Researcher: The surface this nanobody covers is a mostly helical patch on a DUF4286 family protein from Bacteroidota, with hydrophobic side chains set among charged ones.

The target sequence is: MILYNVTVSIDYDVHTNWLKWMKEVHVPNVLATGLFIENKIAKIHAEEEGGVSYSIQYLLKSWEDYHNYKKKFSLELQKEYHAAYGNKSVAFRTVLEILHHATT

The starting nanobody, numbered sequentially and not by an antibody scheme, is: QLQLVESGGGLVQAGGSMRLSCAASGSSDSTRTGWHRQAPGKQRELVAAIIKDFDIYDDSVKGRFTISRDNTKNTVYLQMNSLKVEDTAVYYCARLVWDSDQYSTYWGQGTQVTVSS

Modelled complex:
């Protein structure tokens, strides 16, 4: 399984509105591509001046699905994000391969 | 409860055109509505979708297929031009809805599209 992670530092004064927009608009648009099986948004608890940090996690079944997302859809979805919050946030994107997952 | 009903499928010659319709019952926004297809022995794949501010197309149909909507009829259309034998599949309408902190996908029953040479 492949985890596409976006770490965002969002300006403090808009982070609540950003989270609402993420849940109601942007994440559903990403999920509508049909390539992702799961999304999580987690707050990163760290001391930070002027911003709040989040991890936005999107799970895919395979490298093929990730490459399809990057090739076909990611540019338009990143443009959507940039138009809404690009000037109020900094984003860092990481692609992770899940090597072990255990549940109890 | 949201229900999606596809129509417009059938048999068509290669190079021909066909228009699929997806009528929704119930009050809802037609954004995040799309067409998927499943050919025999293959996984279901996204063909085209209306996202709020833009449309998405699979590369194999770009330039040949056009997705559109009529909000007054709560209907989403797929115009398919320059059809190829490879476009033969069951076509499903799907809509992603956010409800009470949960995302749900609603599917239609599917409509068969057969492209003959």
């Amino acid at each position: 399984m492949i985890l596409y992670n976006v770490t965002v530092s969002i300006d403090y004064d808009v982070h609540t509105n950003w989270l609402k927009w993420m849940k109601e608009v942007h994440v559903p648009n990403v999920l509508a591509t049909g390539l992702f099986i799961e999304n999580k948004i987690a707050k990163i608890h760290a001391e930070e001046e002027g911003g709040v940090s989040y991890s936005i996690q999107y799970l895919l079944k395979s490298w093929e699905d990730y490459h399809n997302y990057k090739k076909k859809f990611s540019l338009e979805l990143q443009k959507e994000y940039h138009a809404a919050y690009g000037n109020k946030s900094v984003a860092f994107r990481t692609v992770l391969e899940i090597l072990h997952h255990a549940t109890t | 409860q949201l229900q999606l009903v596809e129509s417009g499928g059938g048999l068509v010659q290669a190079g021909g055109s066909m228009r699929l319709s997806c009528a929704a019952s119930g009050s809802s926004d037609s954004t995040r509505t799309g067409w998927h297809r499943q050919a025999p022995g293959k996984q279901r794949e996204l063909v085209a979708a209306i996202i709020k501010d833009f449309d998405i197309y699979d590369d194999s149909v770009k330039g040949r297929f056009t997705i559109s909507r009529d909000n007054t009829k709560n209907t989403v259309y797929l115009q398919m031009n320059s059809l190829k034998v490879e476009d033969t599949a069951v076509y499903y309408c799907a809509r992603l809805v956010w409800d009470s902190d949960q995302y749900s996908t609603y599917w239609g029953q599917g409509t068969q599209v057969t492209v003959s040479s």

Modeller: All structures and binding outcomes here are computed predictions, not experimental measurements. Each mutant is made from the best design so far, the reference, and compared with it.

Researcher: What happens with binder Arg32 to Asp, in CDR1?

Modeller: It ranks worse. Arg32 hydrogen-bonds to target Asn29 and the backbone of Glu24 and Val25, and lies against target Pro28 and Ala32. The mutant cannot be placed reliably. Aspartate is short and cannot donate those bonds, which probably explains the loss.

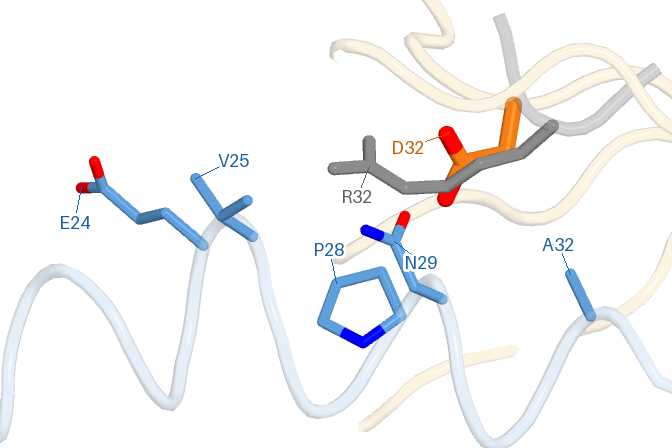
Binder Arg32 (gray) to Asp (orange), with target Glu24, Val25, Pro28, Asn29 and Ala32 in blue. These views use one predicted model apiece and draw its polar contacts as dashes; some don't hold up in repeat predictions, and the text doesn't count them.

Researcher: And Arg32 to Leu?

Modeller: That also ranks worse, with no dependable binding arrangement. Leucine could in principle cover target Pro28 and Ala32, but its side chain makes no hydrogen bonds, so hydrophobic contact alone seems insufficient here.

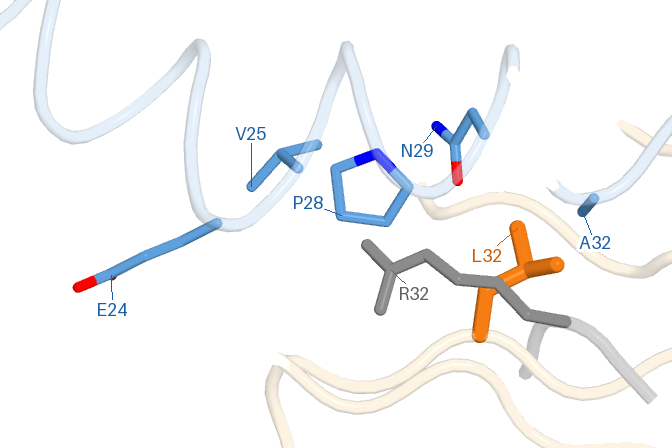
Binder Arg32 to Leu, with target Pro28, Asn29 and Ala32.

Researcher: How about Asp58 to Gln in CDR2, with Tyr103 to Trp in CDR3?

Modeller: The pair ranks worse. In the reference, Asp58 forms a salt bridge with target Lys72, while Tyr103 hydrogen-bonds to the backbone of target Lys23 and touches Val27, Pro28 and Leu31. Glutamine lacks the charge and tryptophan the hydroxyl. The mutant's placement is uncertain, and either loss could be responsible.

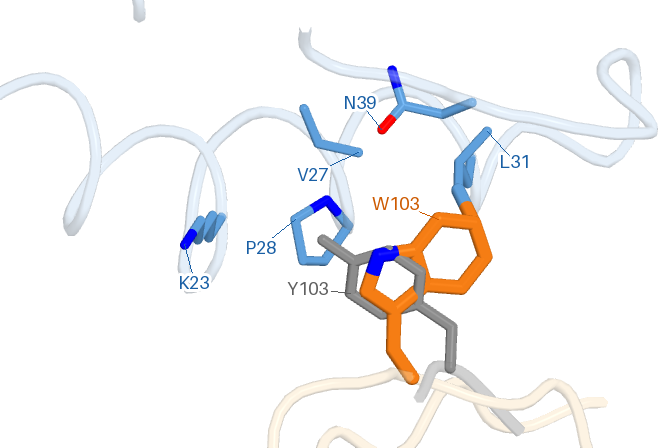
Binder Tyr103 to Trp, with target Lys23, Val27, Pro28 and Leu31.

Researcher: What does Arg32 to Lys do?

Modeller: It ranks worse and has no clear position on the target. Lysine keeps the positive charge, but its amine probably cannot span target Glu24, Val25 and Asn29 as arginine's broad, flat guanidinium group does.

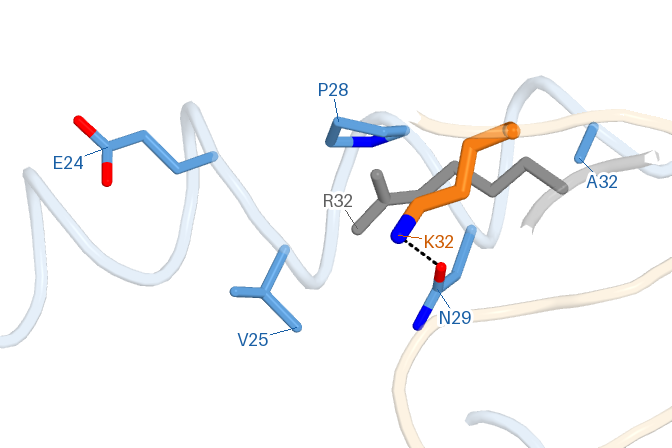
Binder Arg32 to Lys, with target Glu24, Val25 and Asn29.

Researcher: And Arg32 to Ala?

Modeller: Worse again, with the complex left in doubt. A methyl group offers neither arginine's hydrogen bonds nor much of its reach across target Pro28.

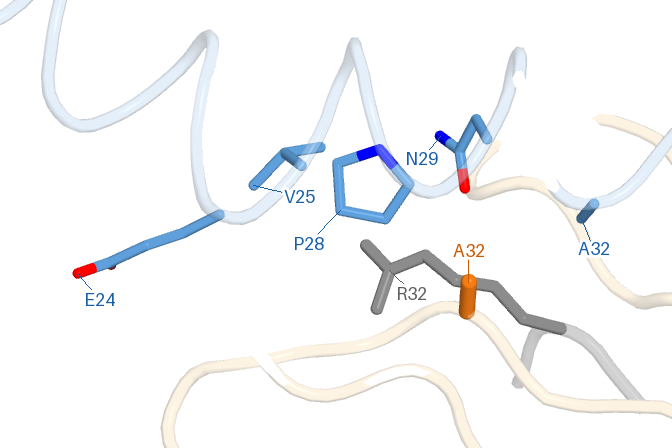
Binder Arg32 to Ala, with target Val25, Pro28 and Asn29.

Researcher: What about Asp53 to Gly in CDR2, together with Leu96 to Val in CDR3?

Modeller: The ranking is about the same. Asp53 sits near the like charge of target Glu80, and glycine removes that pairing without making a lasting contact. Val96 keeps leucine's contacts with target Pro28 and Leu31 and adds Ala32. However, binder Phe54 loses target Leu77, and binder Trp98 loses target Glu24. Gains and losses may cancel. The starting design remains the reference.

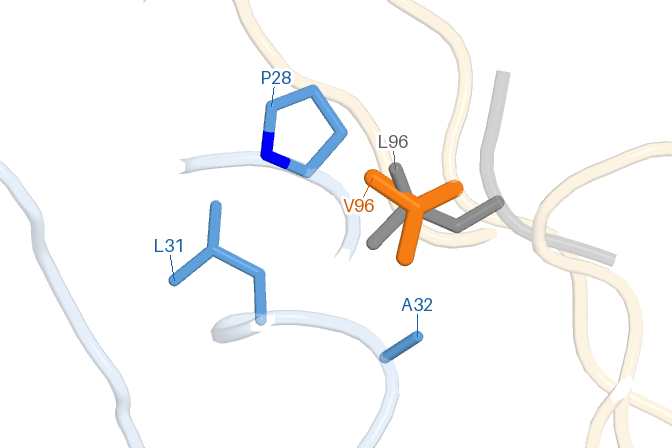
Binder Leu96 to Val, with target Pro28, Leu31 and Ala32.

Researcher: What comes of Thr105 to Phe, in CDR3?

Modeller: This mutant ranks better. Threonine has no consistent contact, whereas the phenyl ring rests on target Leu31, Ala32 and the loop residue Gly34. Binder Leu96 also gains contact with target Ala32. The larger side chain likely buries nonpolar surface that threonine leaves open. Phe105 is carried forward.

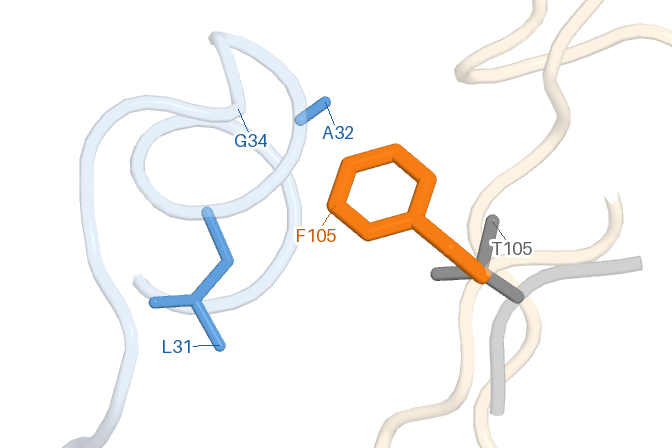
Binder Thr105 to Phe, with target Leu31, Ala32 and Gly34.

Researcher: How does Arg32 to Tyr fare on that background?

Modeller: It ranks far worse, and no trustworthy complex emerges. Tyrosine has a ring that could lie on target Pro28, but a single hydroxyl on a rigid side chain is unlikely to replace arginine's bonds to target Glu24, Val25 and Asn29.

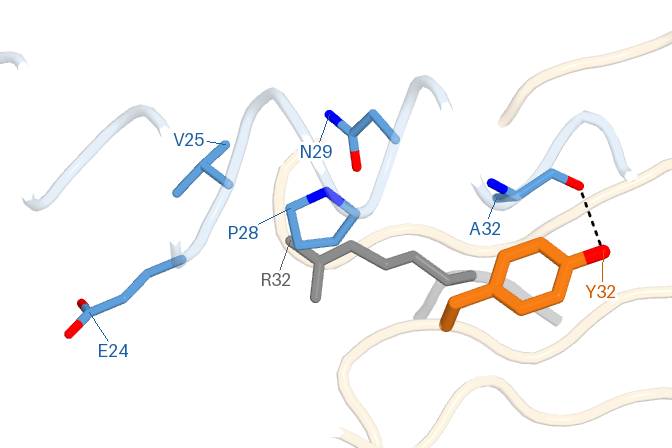
Binder Arg32 to Tyr, with target Glu24, Val25, Pro28 and Asn29.

Researcher: And Ile56 to Leu, in CDR2?

Modeller: That ranks better. Isoleucine touches target Phe73, and leucine keeps this contact while also reaching target Glu76. The two are the same size, but leucine branches farther from the backbone, which may fit this helix more closely. Leu56 joins Phe105 in the reference.

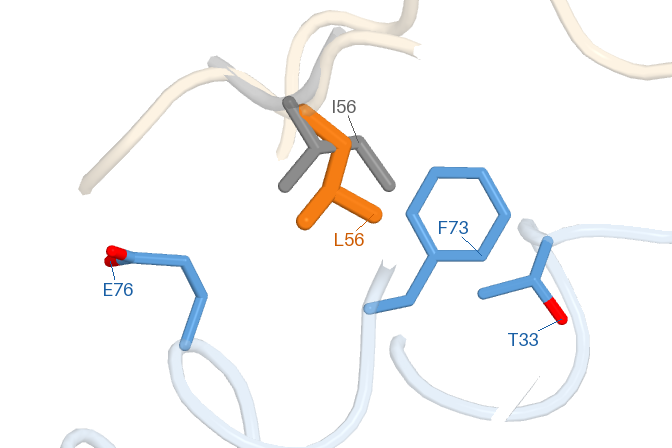
Binder Ile56 to Leu, with target Phe73 and Glu76.

Researcher: What is the effect of Arg32 to Pro?

Modeller: The mutant ranks far worse. Proline still lies against target Pro28 and Ala32, but the hydrogen bonds to Glu24, Val25 and Asn29 are gone, and binder Leu96 loses target Ala32. This supports the idea that arginine's polar bonds matter, although proline could also distort the loop.

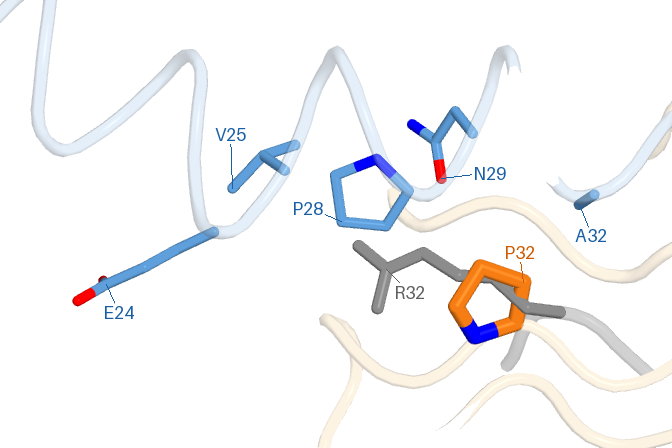
Binder Arg32 to Pro, with target Glu24, Val25, Pro28, Asn29 and Ala32.

Researcher: Suppose Arg32 to Trp is combined with Leu56 to Ser?

Modeller: Together they rank far worse, and where the binder sits is unclear. Tryptophan probably cannot reproduce arginine's hydrogen bonds, and small, polar serine would give up much of leucine's cover of target Phe73 and Glu76. The other Arg32 mutants suggest that tryptophan could be enough to explain the drop, so the cost of serine is unknown.

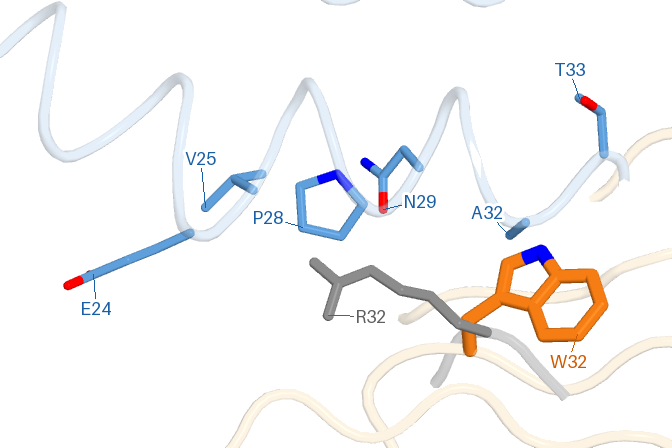
Binder Arg32 to Trp, laid onto the earlier design's pose, with target Glu24, Val25, Pro28 and Asn29.

Researcher: What about Lys52 to Ile, in CDR2?

Modeller: It ranks about level with the reference. Lysine has no persistent contact here, while isoleucine meets target Val25. That nonpolar contact apparently adds too little to matter, and Lys52 stays.

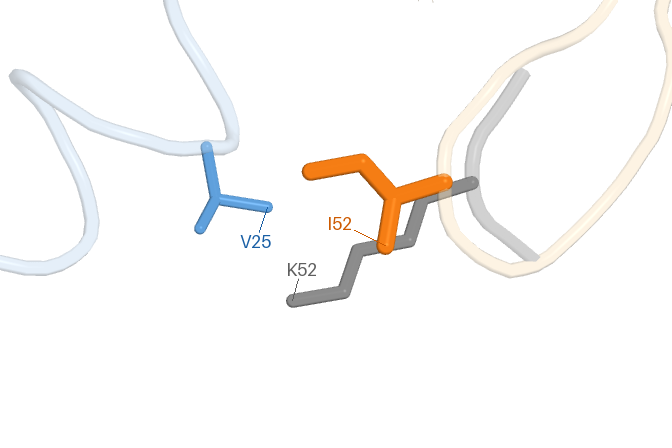
Binder Lys52 to Ile, with target Val25.

Researcher: And Leu96 to Met with Tyr103 to Trp, both in CDR3?

Modeller: The ranking is essentially unchanged. Methionine covers target Pro28, Leu31 and Ala32 just as leucine does. Tryptophan keeps tyrosine's contacts with target Pro28 and Leu31 but loses the bond to the Lys23 backbone. That bond seems dispensable in this combination, perhaps because a large ring still covers the patch. Neither substitution is kept.

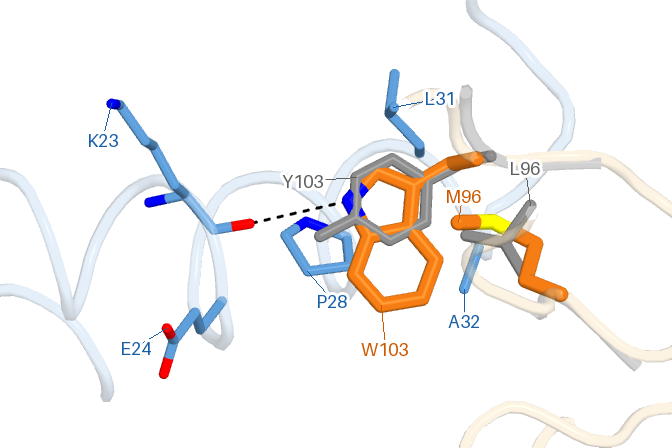
Binder Tyr103 to Trp and Leu96 to Met, with target Lys23, Pro28, Leu31 and Ala32.

Researcher: What happens with Ser28 to Val in CDR1, plus Ile51 to Leu in CDR2?

Modeller: This pair ranks far better. Neither serine nor valine at binder position 28 holds a contact with the target, and Leu51 touches target Asn29 as isoleucine does. The gain in contacts is next door, where binder Lys52 now lies against target Val25 and makes a backbone hydrogen bond to Asn29. The substitutions may settle the loops into a better fit, but their own contacts do not explain the result, and neither can be credited alone. Both are carried forward.

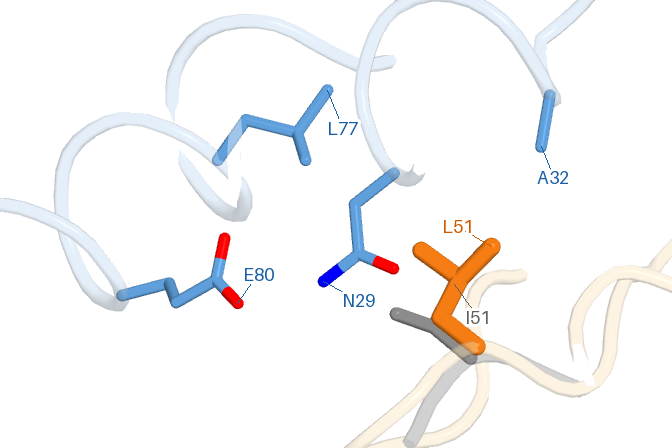
Binder Ile51 to Leu, with target Asn29, Ala32, Leu77 and Glu80.

Researcher: How about Phe54 to Lys in CDR2, with Tyr103 to Ile?

Modeller: That mutant ranks far worse. In the current reference, Phe54 rests on target Glu80, and lysine trades this for a hydrogen bond to the backbone of target Glu76. Ile103 keeps target Leu31 but loses Pro28 and the bond to Lys23. Binder Lys52 also comes away from target Val25. The new bond probably cannot repay the loss of two aromatic rings, though their separate contributions are unknown.

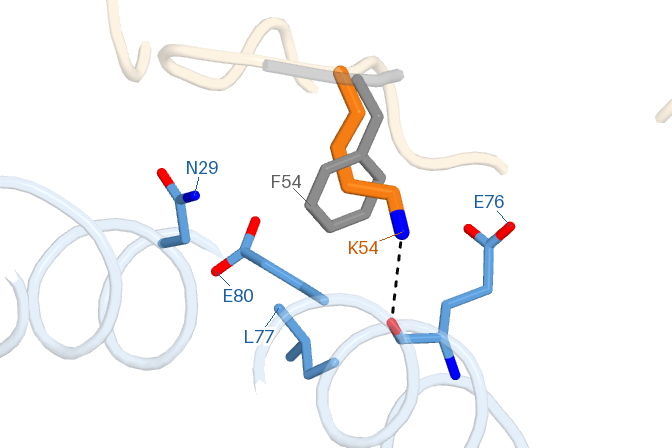
Binder Phe54 to Lys, with target Glu76, Leu77 and Glu80.

Researcher: And Arg32 to Tyr together with Tyr103 to Asn?

Modeller: It ranks far worse too, with no reliable placement. Tyrosine at binder position 32 already ranks far worse alone, on an earlier reference. Asparagine is short and polar, so it would likely cover target Pro28 and Leu31 less well than Tyr103, but its effect cannot be separated here.

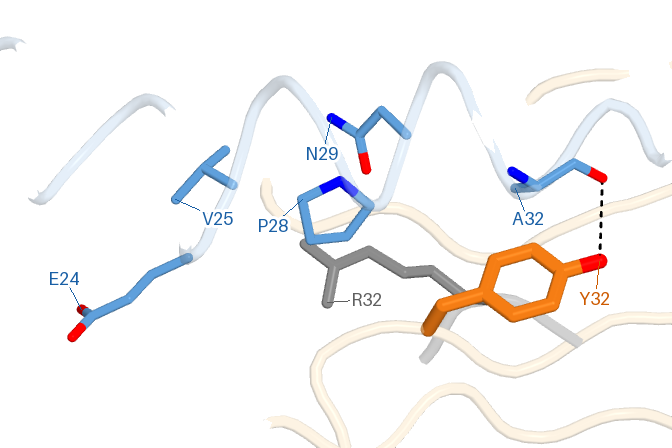
Binder Arg32 to Tyr, with target Glu24, Val25, Pro28, Asn29 and Ala32.

Researcher: What do Leu51 to Val and Leu56 to Trp do together, in CDR2?

Modeller: They rank far worse, and the arrangement of the complex becomes uncertain. In the reference, Leu51 meets target Asn29, and Leu56 meets target Phe73 and Glu76. Valine may be too short for the first site, or tryptophan too bulky for the second, or both. The two leucines stay.

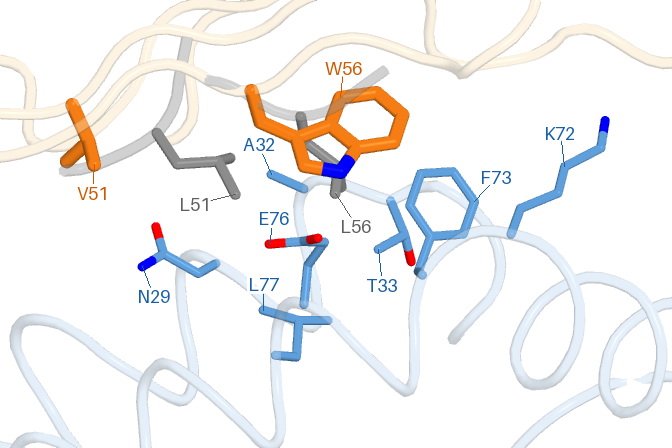
Binder Leu56 to Trp and Leu51 to Val, with target Asn29, Phe73 and Glu76.

Researcher: Which design is best overall?

Modeller: The one carrying Ser28 to Val, Ile51 to Leu, Ile56 to Leu and Thr105 to Phe. It ranks far better than the start, and its interface is predicted with confidence.

Its sequence is: QLQLVESGGGLVQAGGSMRLSCAASGSVDSTRTGWHRQAPGKQRELVAAILKDFDLYDDSVKGRFTISRDNTKNTVYLQMNSLKVEDTAVYYCARLVWDSDQYSFYWGQGTQVTVSS

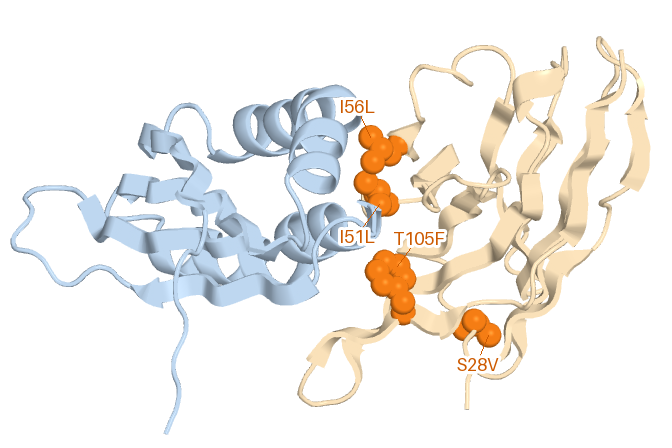
The final complex, with the target in pale blue, the binder in pale orange and the side chains that differ from the start as orange spheres.

Researcher: So what does this target want from a binder?

Modeller: The predictions most clearly favor arginine at binder position 32, bonding to target Asn29 and the backbone of Glu24 and Val25. Every replacement tried ranks worse, even lysine.

In CDR3, they favor nonpolar cover over target Pro28, Leu31, Ala32 and Gly34, supplied by a side chain such as leucine at binder position 96, an aromatic ring at 103 and phenylalanine at 105. In CDR2, they favor Leu56 against target Phe73 and Glu76, and Leu51 against target Asn29, although the latter's advantage is seen only together with binder Val28.

The best design also keeps binder Phe54 on target Glu80, and has salt bridges from binder Asp58 and Glu45 to target Lys72. In the framework, binder Leu46 covers target Thr33 and Phe73, and binder Gln43 hydrogen-bonds to target Asp65. No mutant isolates the value of these contacts.

Above all, the predictions argue against replacing Arg32. With less certainty, since these changes come in pairs, they also disfavor removing the rings at binder positions 54 and 103, neutralizing Asp58, shortening Leu51, and putting a small polar or very bulky side chain at 56.